# Minibinder variants against a Sulfitobacter cytidylyltransferase

The target was glycerol-3-phosphate cytidylyltransferase from Sulfitobacter.

Target sequence: MKLRPARYRSVLTYGAYDTFGPDQIRFLQQLTRLGTDVIVGCRTDSFSAHCGLPCTRDYAERRSMLESCRFVSKVITQDSFAQIRTDIVNHDICALIAAPNCAGPFEGLQDIAQILRHDGAEVSRFDNLMSLTA

Starting binder sequence: GPLVKSVDVPIESDNEIDIEIEADPENAEEVEALVRRKMSGFDVDIFFVEEDGEAEIFVFGIAKPGHSPDDFAKDLAKEVENIRVARAQ

Structure prediction before any mutation:
Amino acid sequence: MKLRPARYRSVLTYGAYDTFGPDQIRFLQQLTRLGTDVIVGCRTDSFSAHCGLPCTRDYAERRSMLESCRFVSKVITQDSFAQIRTDIVNHDICALIAAPNCAGPFEGLQDIAQILRHDGAEVSRFDNLMSLTA
Amino acid sequence: GPLVKSVDVPIESDNEIDIEIEADPENAEEVEALVRRKMSGFDVDIFFVEEDGEAEIFVFGIAKPGHSPDDFAKDLAKEVENIRVARAQ
Repeated sequence: MKLRPARYRSVLTYGAYDTFGPDQIRFLQQLTRLGTDVIVGCRTDSFSAHCGLPCTRDYAERRSMLESCRFVSKVITQDSFAQIRTDIVNHDICALIAAPNCAGPFEGLQDIAQILRHDGAEVSRFDNLMSLTA
Repeated sequence: GPLVKSVDVPIESDNEIDIEIEADPENAEEVEALVRRKMSGFDVDIFFVEEDGEAEIFVFGIAKPGHSPDDFAKDLAKEVENIRVARAQ
């Protein structure tokens, strides 16, 4: 097994994880190559629905799947966009993962964390909160 | 000239890619375009950041059938170095 130190102590990503299959697991595994601790903000049912993207599985189920994943160090609850800055501070986040063209919720956070843009050759954006209602 | 920082071929799979590229910020856009062009032949995830005055590009994933992760990494490193050399002129 090849071991190499992760670039960051901690990495944060947000998502609903309403589907939890090989693509989600592979992404989380890749995050362990970037961060020693991988923290996932799991969206609540109400926040996901408010964003126009209601989940088919309830929060408890989606959170349990994430907590069972060996690549995930910690799961936190996401109930708003406003909490992102607080989450970075409270959980000592070094790097935040942003989808391509998904800068809105992460605007102004560069003073407290590195913002990594993520893109995949055959992968659509993970979590598009940029389409939230006006 | 300056060397592209490359990481070893993946440990537990002949098809895994784990590459880190460092480039001068002035070359970052051209390096990013190069990586995106090369990744069309690979099933990879790319992460981009500018940190500590350098552009950092992380490339993780699975090489498609018929492609060597080591050869991909060597080819990519060589092409990135060519960009830096051309700009230094």

Nothing was measured here: all structures and outcomes are computed predictions.

## The binder's third strand and its neighbours

Step 1. Against the starting design, Ile46Leu/Glu56Gln likely tied on predicted binding. Position 46 kept its backbone hydrogen bond to target Asp119, while Gln56 gave up a salt bridge to target Arg7, apparently at little net cost. The starting design remained the current lead.

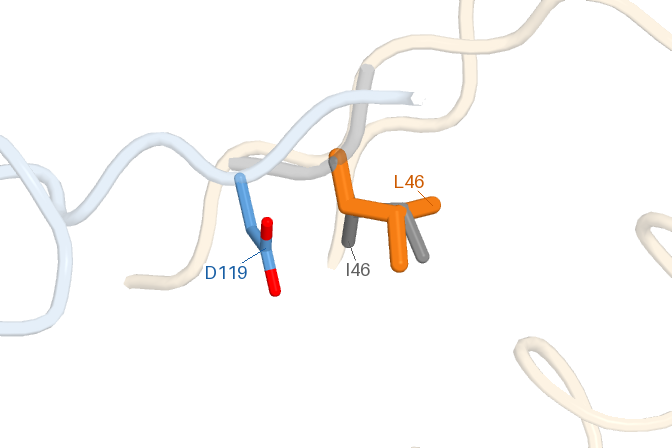
Ile46Leu beside target Asp119, with the old side chain gray, the new one orange and target residues blue. The close-ups each come from a single predicted structure, whose polar contacts are dashed; the text counts only contacts that most of the models share.

Step 2. The Asp43Leu variant and the current lead were predicted to bind about equally, so the lead stayed. Asp43 had only grazed target Arg26, whereas leucine rested against target Glu122. Elsewhere, binder Asp18 lost its salt bridge to target Arg33.

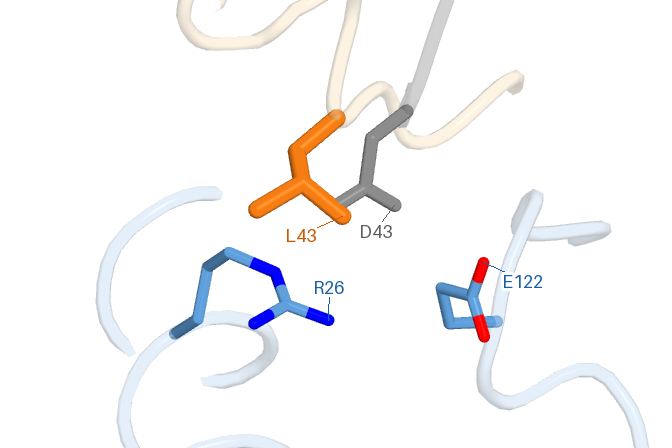
Asp43Leu with target Arg26 and Glu122.

Step 3. Phe42Leu/Phe48Glu gave a better predicted binder and became the current lead. Position 48 kept its backbone hydrogen bond to target Arg117, and glutamate formed a salt bridge with that arginine where the ring had leaned on it. Position 42 made no lasting contact in either form. Charge pairing plausibly helped, though neither mutation was tested alone.

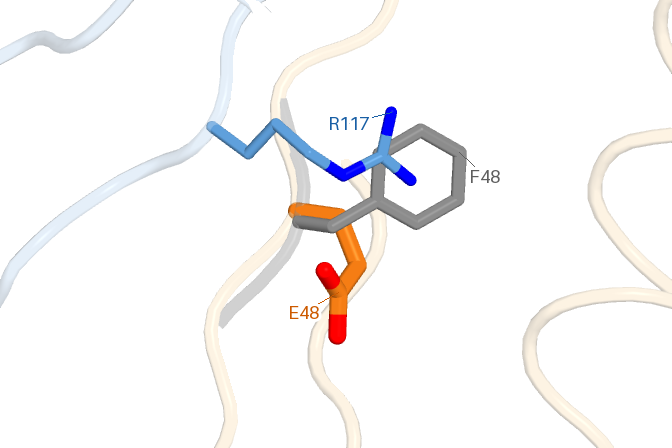
Phe48Glu with target Arg117.

## Around the target helix from Arg26 to Leu34

Step 4. With Arg36Glu/Phe60Tyr, modelled binding was greatly diminished, and the pair was dropped. In the lead, Arg36 paired with target Asp119, and Phe60 lay against target Gln30, Arg33 and Leu34. The variant could not be placed reliably, so repulsion between acids and a poorly accommodated hydroxyl remained guesses.

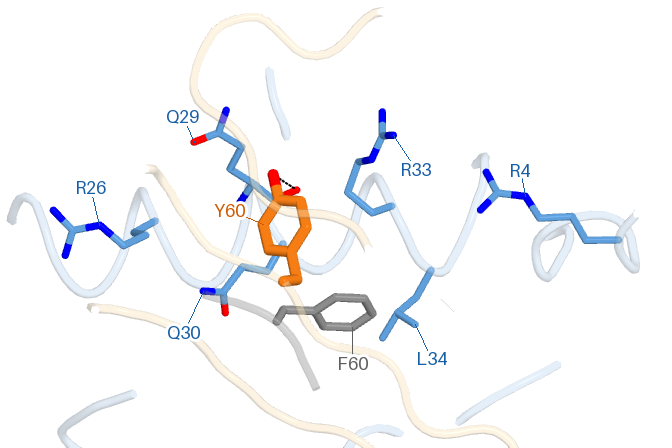
Phe60Tyr with target residues including Gln30, Arg33 and Leu34.

Step 5. The binder was changed by Asp43Gln, with no net effect on predicted binding, and the lead stood. In this lead, Asp43 formed a salt bridge with target Arg26 but also sat near the negative target Asp23. Neutral glutamine simply lay against the arginine, perhaps removing an attraction and a repulsion together.

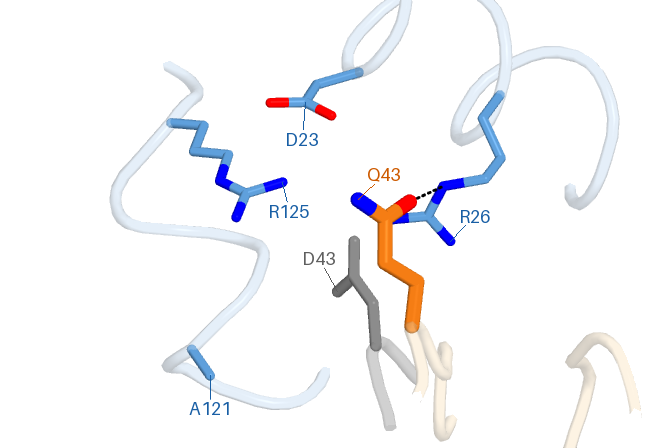
Asp43Gln with target Asp23, Arg26, Ala121 and Arg125.

Step 6. Against the current lead, Asp45His/Phe60Thr likely lost heavily on predicted binding and was set aside. Asp45 had made a salt bridge to target Arg26 and hydrogen bonds to target Gln30 and His118. The pair removed both that charge and the Phe60 ring, but no dependable complex emerged to show which mattered.

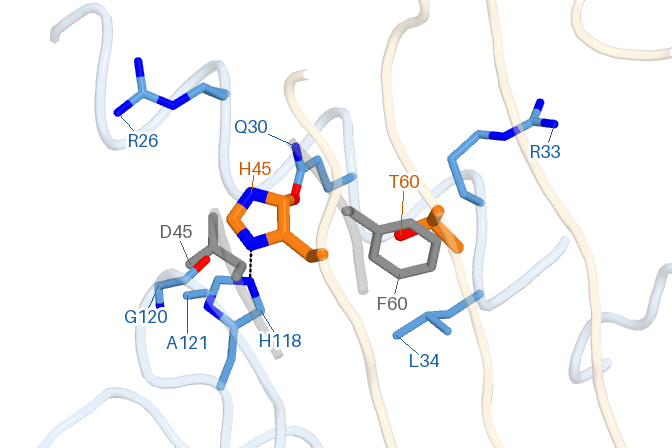
Asp45His/Phe60Thr with target residues including Arg26, Gln30, Leu34 and His118.

Step 7. The Glu16Pro/Phe60Ala variant was predicted to bind far more weakly than the current lead, and its placement was uncertain. Proline removed the acid that paired with target Arg33 and may have distorted the binder's second strand, since it lacks a backbone NH. Alanine left little to cover the target helix.

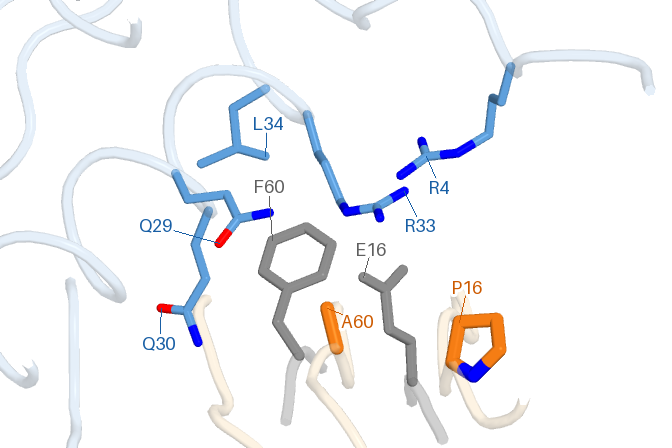
Glu16Pro/Phe60Ala overlaid on the lead's pose, near target Gln30, Arg33 and Leu34.

Step 8. Glu56Tyr/Phe60Gln gave a much worse predicted binder, again without a trustworthy complex. It removed the Glu56 salt bridge to target Arg7, but a similar loss had been tolerated in step 1. Every replacement of Phe60 had accompanied a large drop, suggesting that this patch favored a plain aromatic ring, although each came with a second mutation.

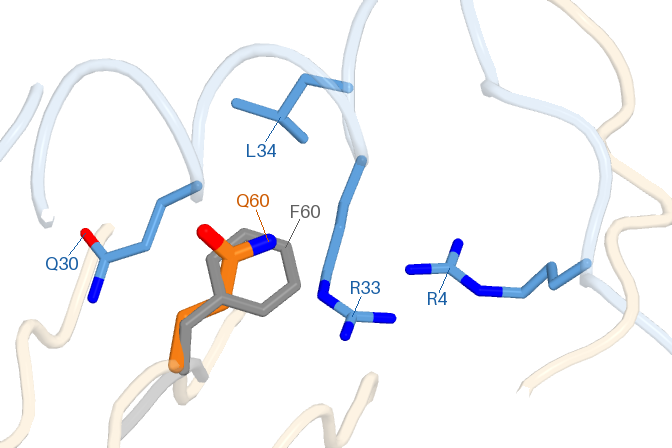
Phe60Gln overlaid on the lead's pose, with target Arg4, Gln30, Arg33 and Leu34.

Step 9. With Gly1Ser/Asp45Ser, modelled binding was enhanced, and both mutations entered the current lead. Ser45 kept the hydrogen bonds to target Gln30 and His118 without the salt bridge to target Arg26, and binder Glu32 lost its bridge to target Arg117. Position 1 had no stable contact before or after. A small hydroxyl side chain may have suited this polar site, but its contribution was not isolated.

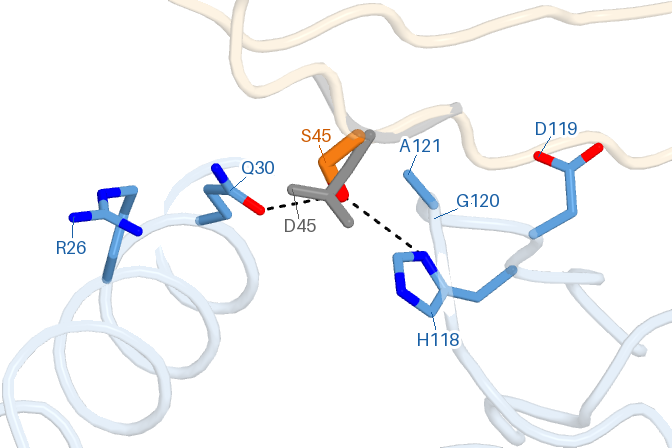
Asp45Ser with target residues including Arg26, Gln30 and His118.

## The target's N-terminal segment and the strand around Arg117

Step 10. The binder was changed by Val9Glu, with essentially no effect on computed binding, so valine stayed. Neither side chain at this first-strand position engaged the target consistently.

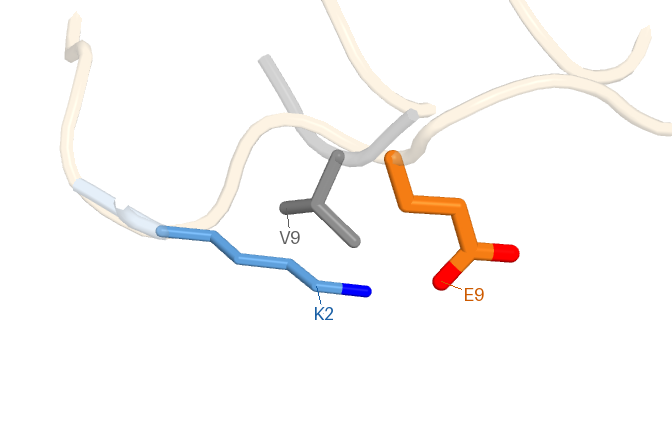
Val9Glu with target Lys2.

Step 11. Against the current lead, Glu48Ala/Glu51Lys likely lost on predicted binding and was not kept. Ala48 preserved the backbone bond to target Arg117, the only steady contact Glu48 made in this lead. Lys51 still touched target Gln114 but lost the salt bridge to target Arg7 and the hydrogen bond to target Tyr8. The charge reversal beside an arginine seemed the likelier cause.

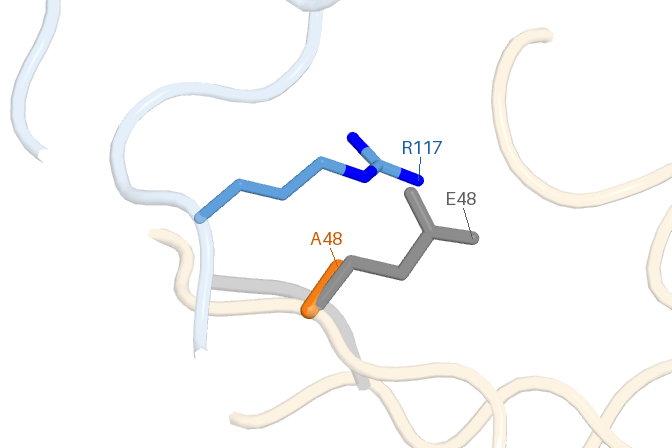
Glu48Ala with target Arg117.

Step 12. The Val49Ile/Glu50Asp variant was predicted to bind far more weakly than the current lead. Val49 had rested on target Leu116, while Glu50 only brushed target Gln114. The variant had no reliable placement, and the contacts did not explain so large a drop from such conservative changes.

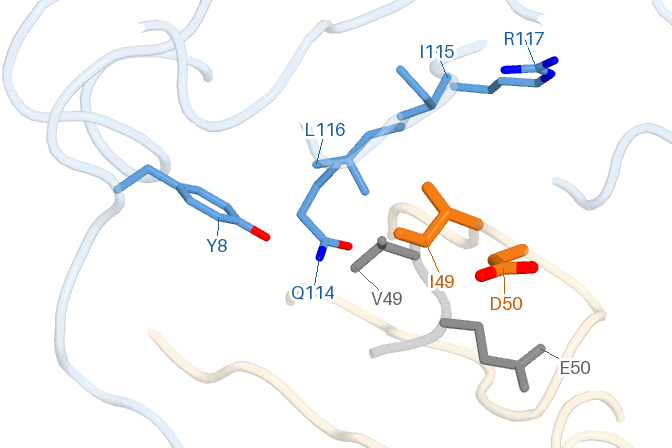
Val49Ile/Glu50Asp with target residues including Tyr8, Gln114 and Leu116.

Step 13. Pro10Glu gave a better predicted binder and became the current lead. Proline had no persistent contact, and glutamate only skimmed target Leu3 and Arg4, so contacts explained little. An acid near the basic N-terminal segment, or a more regular strand without proline, may have helped.

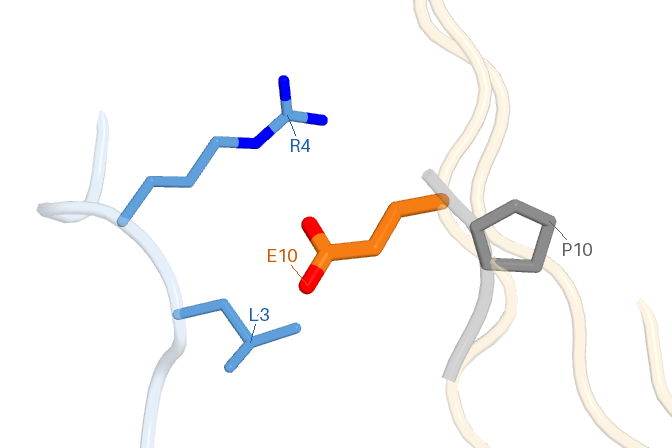
Pro10Glu with target Leu3 and Arg4.

Step 14. With Asp18Glu/Val49Phe, modelled binding was sharply diminished, and the lead stood. Glu18 retained the salt bridge to target Arg33. Phe49 reached beyond target Leu116 to target Arg7, Tyr8 and Gln114, while binder Glu51 lost its contacts with the latter two. The larger ring appeared to gain contacts by crowding out a useful neighbour.

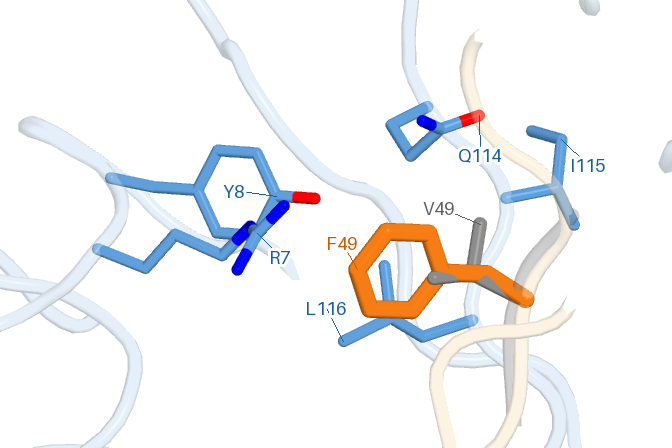
Val49Phe with target residues including Arg7, Tyr8, Gln114 and Leu116.

Step 15. The binder was changed by Asp18Glu/Glu48Tyr, with no net effect on predicted binding, and neither was kept. Tyr48 held the backbone bond to target Arg117 and traded the salt bridge for packing, so an acid there seemed dispensable. Glu18 still paired with target Arg33, where binder Glu12 took over from Glu16. The tolerance of Asp18Glu here pointed to Phe49 as the trouble in step 14.

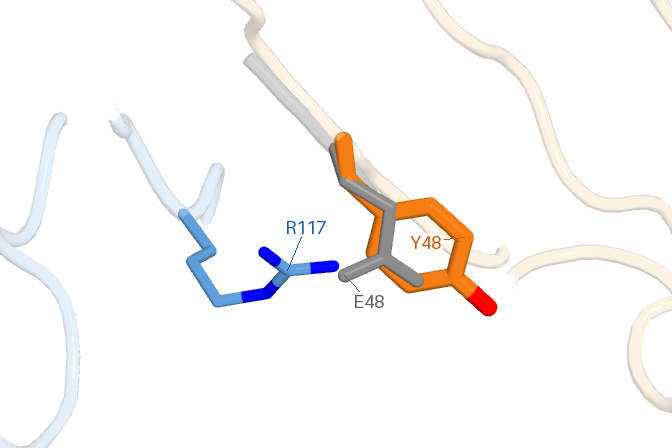
Glu48Tyr with target Arg117.

## The strand pairing and the surface around target Leu34

Step 16. Against the current lead, Ile46Val/Phe47Tyr likely lost by a wide margin on predicted binding. Phe47 had nestled among target Phe27, Leu31, Leu34, Ile97 and His118. Tyrosine hydrogen-bonded to target Gln30 and His118 but lost touch with target Phe27 and Leu31, suggesting a poorer fit in this largely nonpolar pocket. Val46 kept the backbone bond to target Asp119, yet could have contributed to the drop.

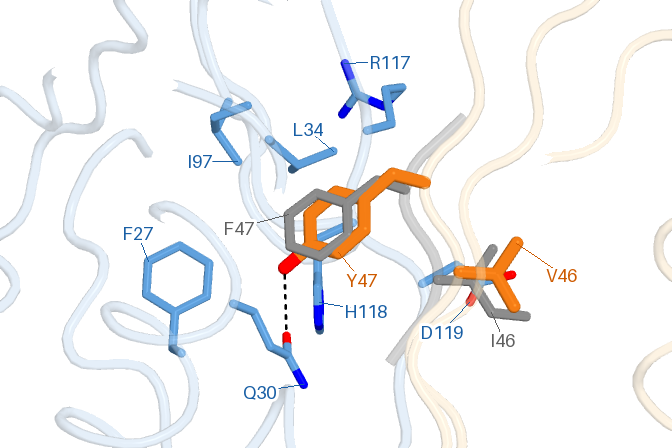
Ile46Val/Phe47Tyr with target residues including Phe27, Gln30, His118 and Asp119.

Step 17. The Ile46His variant was predicted to bind far more weakly than the current lead. Its backbone bond to target Asp119 survived, but binder Arg36 lost its hydrogen bond to that residue's backbone, and binder Glu48 lost its salt bridge to target Arg117. As leucine had been tolerated, a large aliphatic side chain here may have helped position neighbouring binder residues.

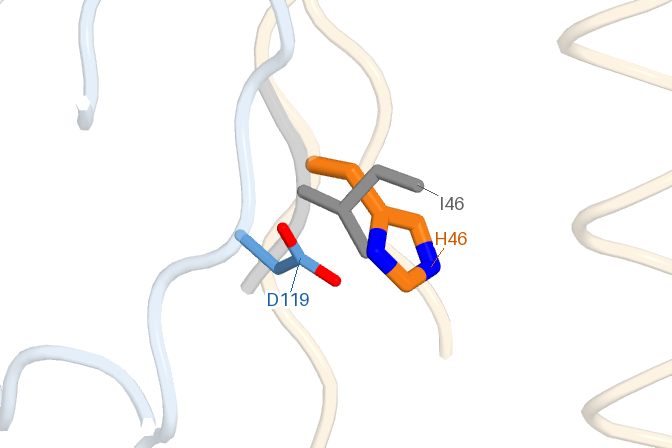
Ile46His with target Asp119.

Step 18. With Glu20Ala/Phe58Gln, modelled binding was greatly diminished. Ala20 gave up salt bridges to target Arg4 and Arg7. Phe58 had lain against target Arg7 and Leu34, whereas glutamine hardly reached target Pro5 and Leu34. Binder Glu51 also lost its hold on target Tyr8 and Gln114. The missing charge and the missing ring could each have mattered.

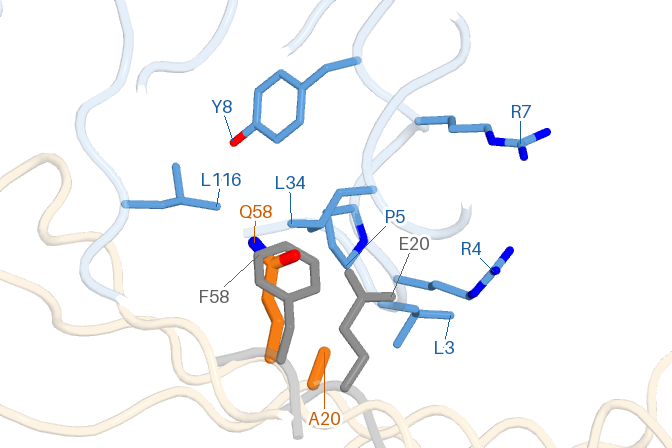
Glu20Ala/Phe58Gln with target residues including Arg4, Pro5, Arg7 and Leu34.

## The whole interface

The best design was the lead from step 13, carrying Gly1Ser/Pro10Glu/Phe42Leu/Asp45Ser/Phe48Glu. It was predicted to bind far better than the start.

Final binder sequence: SPLVKSVDVEIESDNEIDIEIEADPENAEEVEALVRRKMSGLDVSIFEVEEDGEAEIFVFGIAKPGHSPDDFAKDLAKEVENIRVARAQ

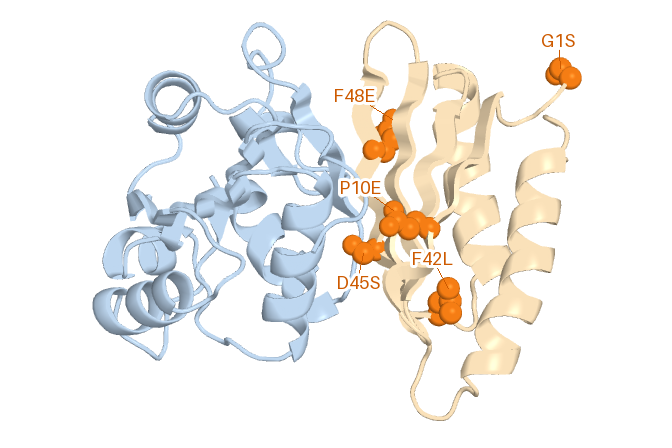
The final complex, with the target pale blue, the binder pale orange and side chains that differ from the start as orange spheres.

The predictions favored a binder strand paired through the backbone of positions 46 and 48 with target Asp119 and Arg117. Beside it, binder Phe47, Phe58 and Phe60 covered the surface around target Leu34, and a compact Val49 met target Leu116. Position 46 suited isoleucine or leucine, position 48 glutamate or tyrosine, and position 45 a small hydrogen-bonding serine.

Around that core, the predictions favored acids facing the target's arginines: binder positions 16 and 18 toward target Arg33, 20 toward target Arg4 and Arg7, and 51 toward target Arg7. Glutamate also outranked proline at binder position 10. They disfavored histidine at 46 and, on the less certain evidence of paired mutations, smaller or more polar replacements for the interface phenylalanines (even tyrosine), extra bulk at 49 and a positive charge at 51.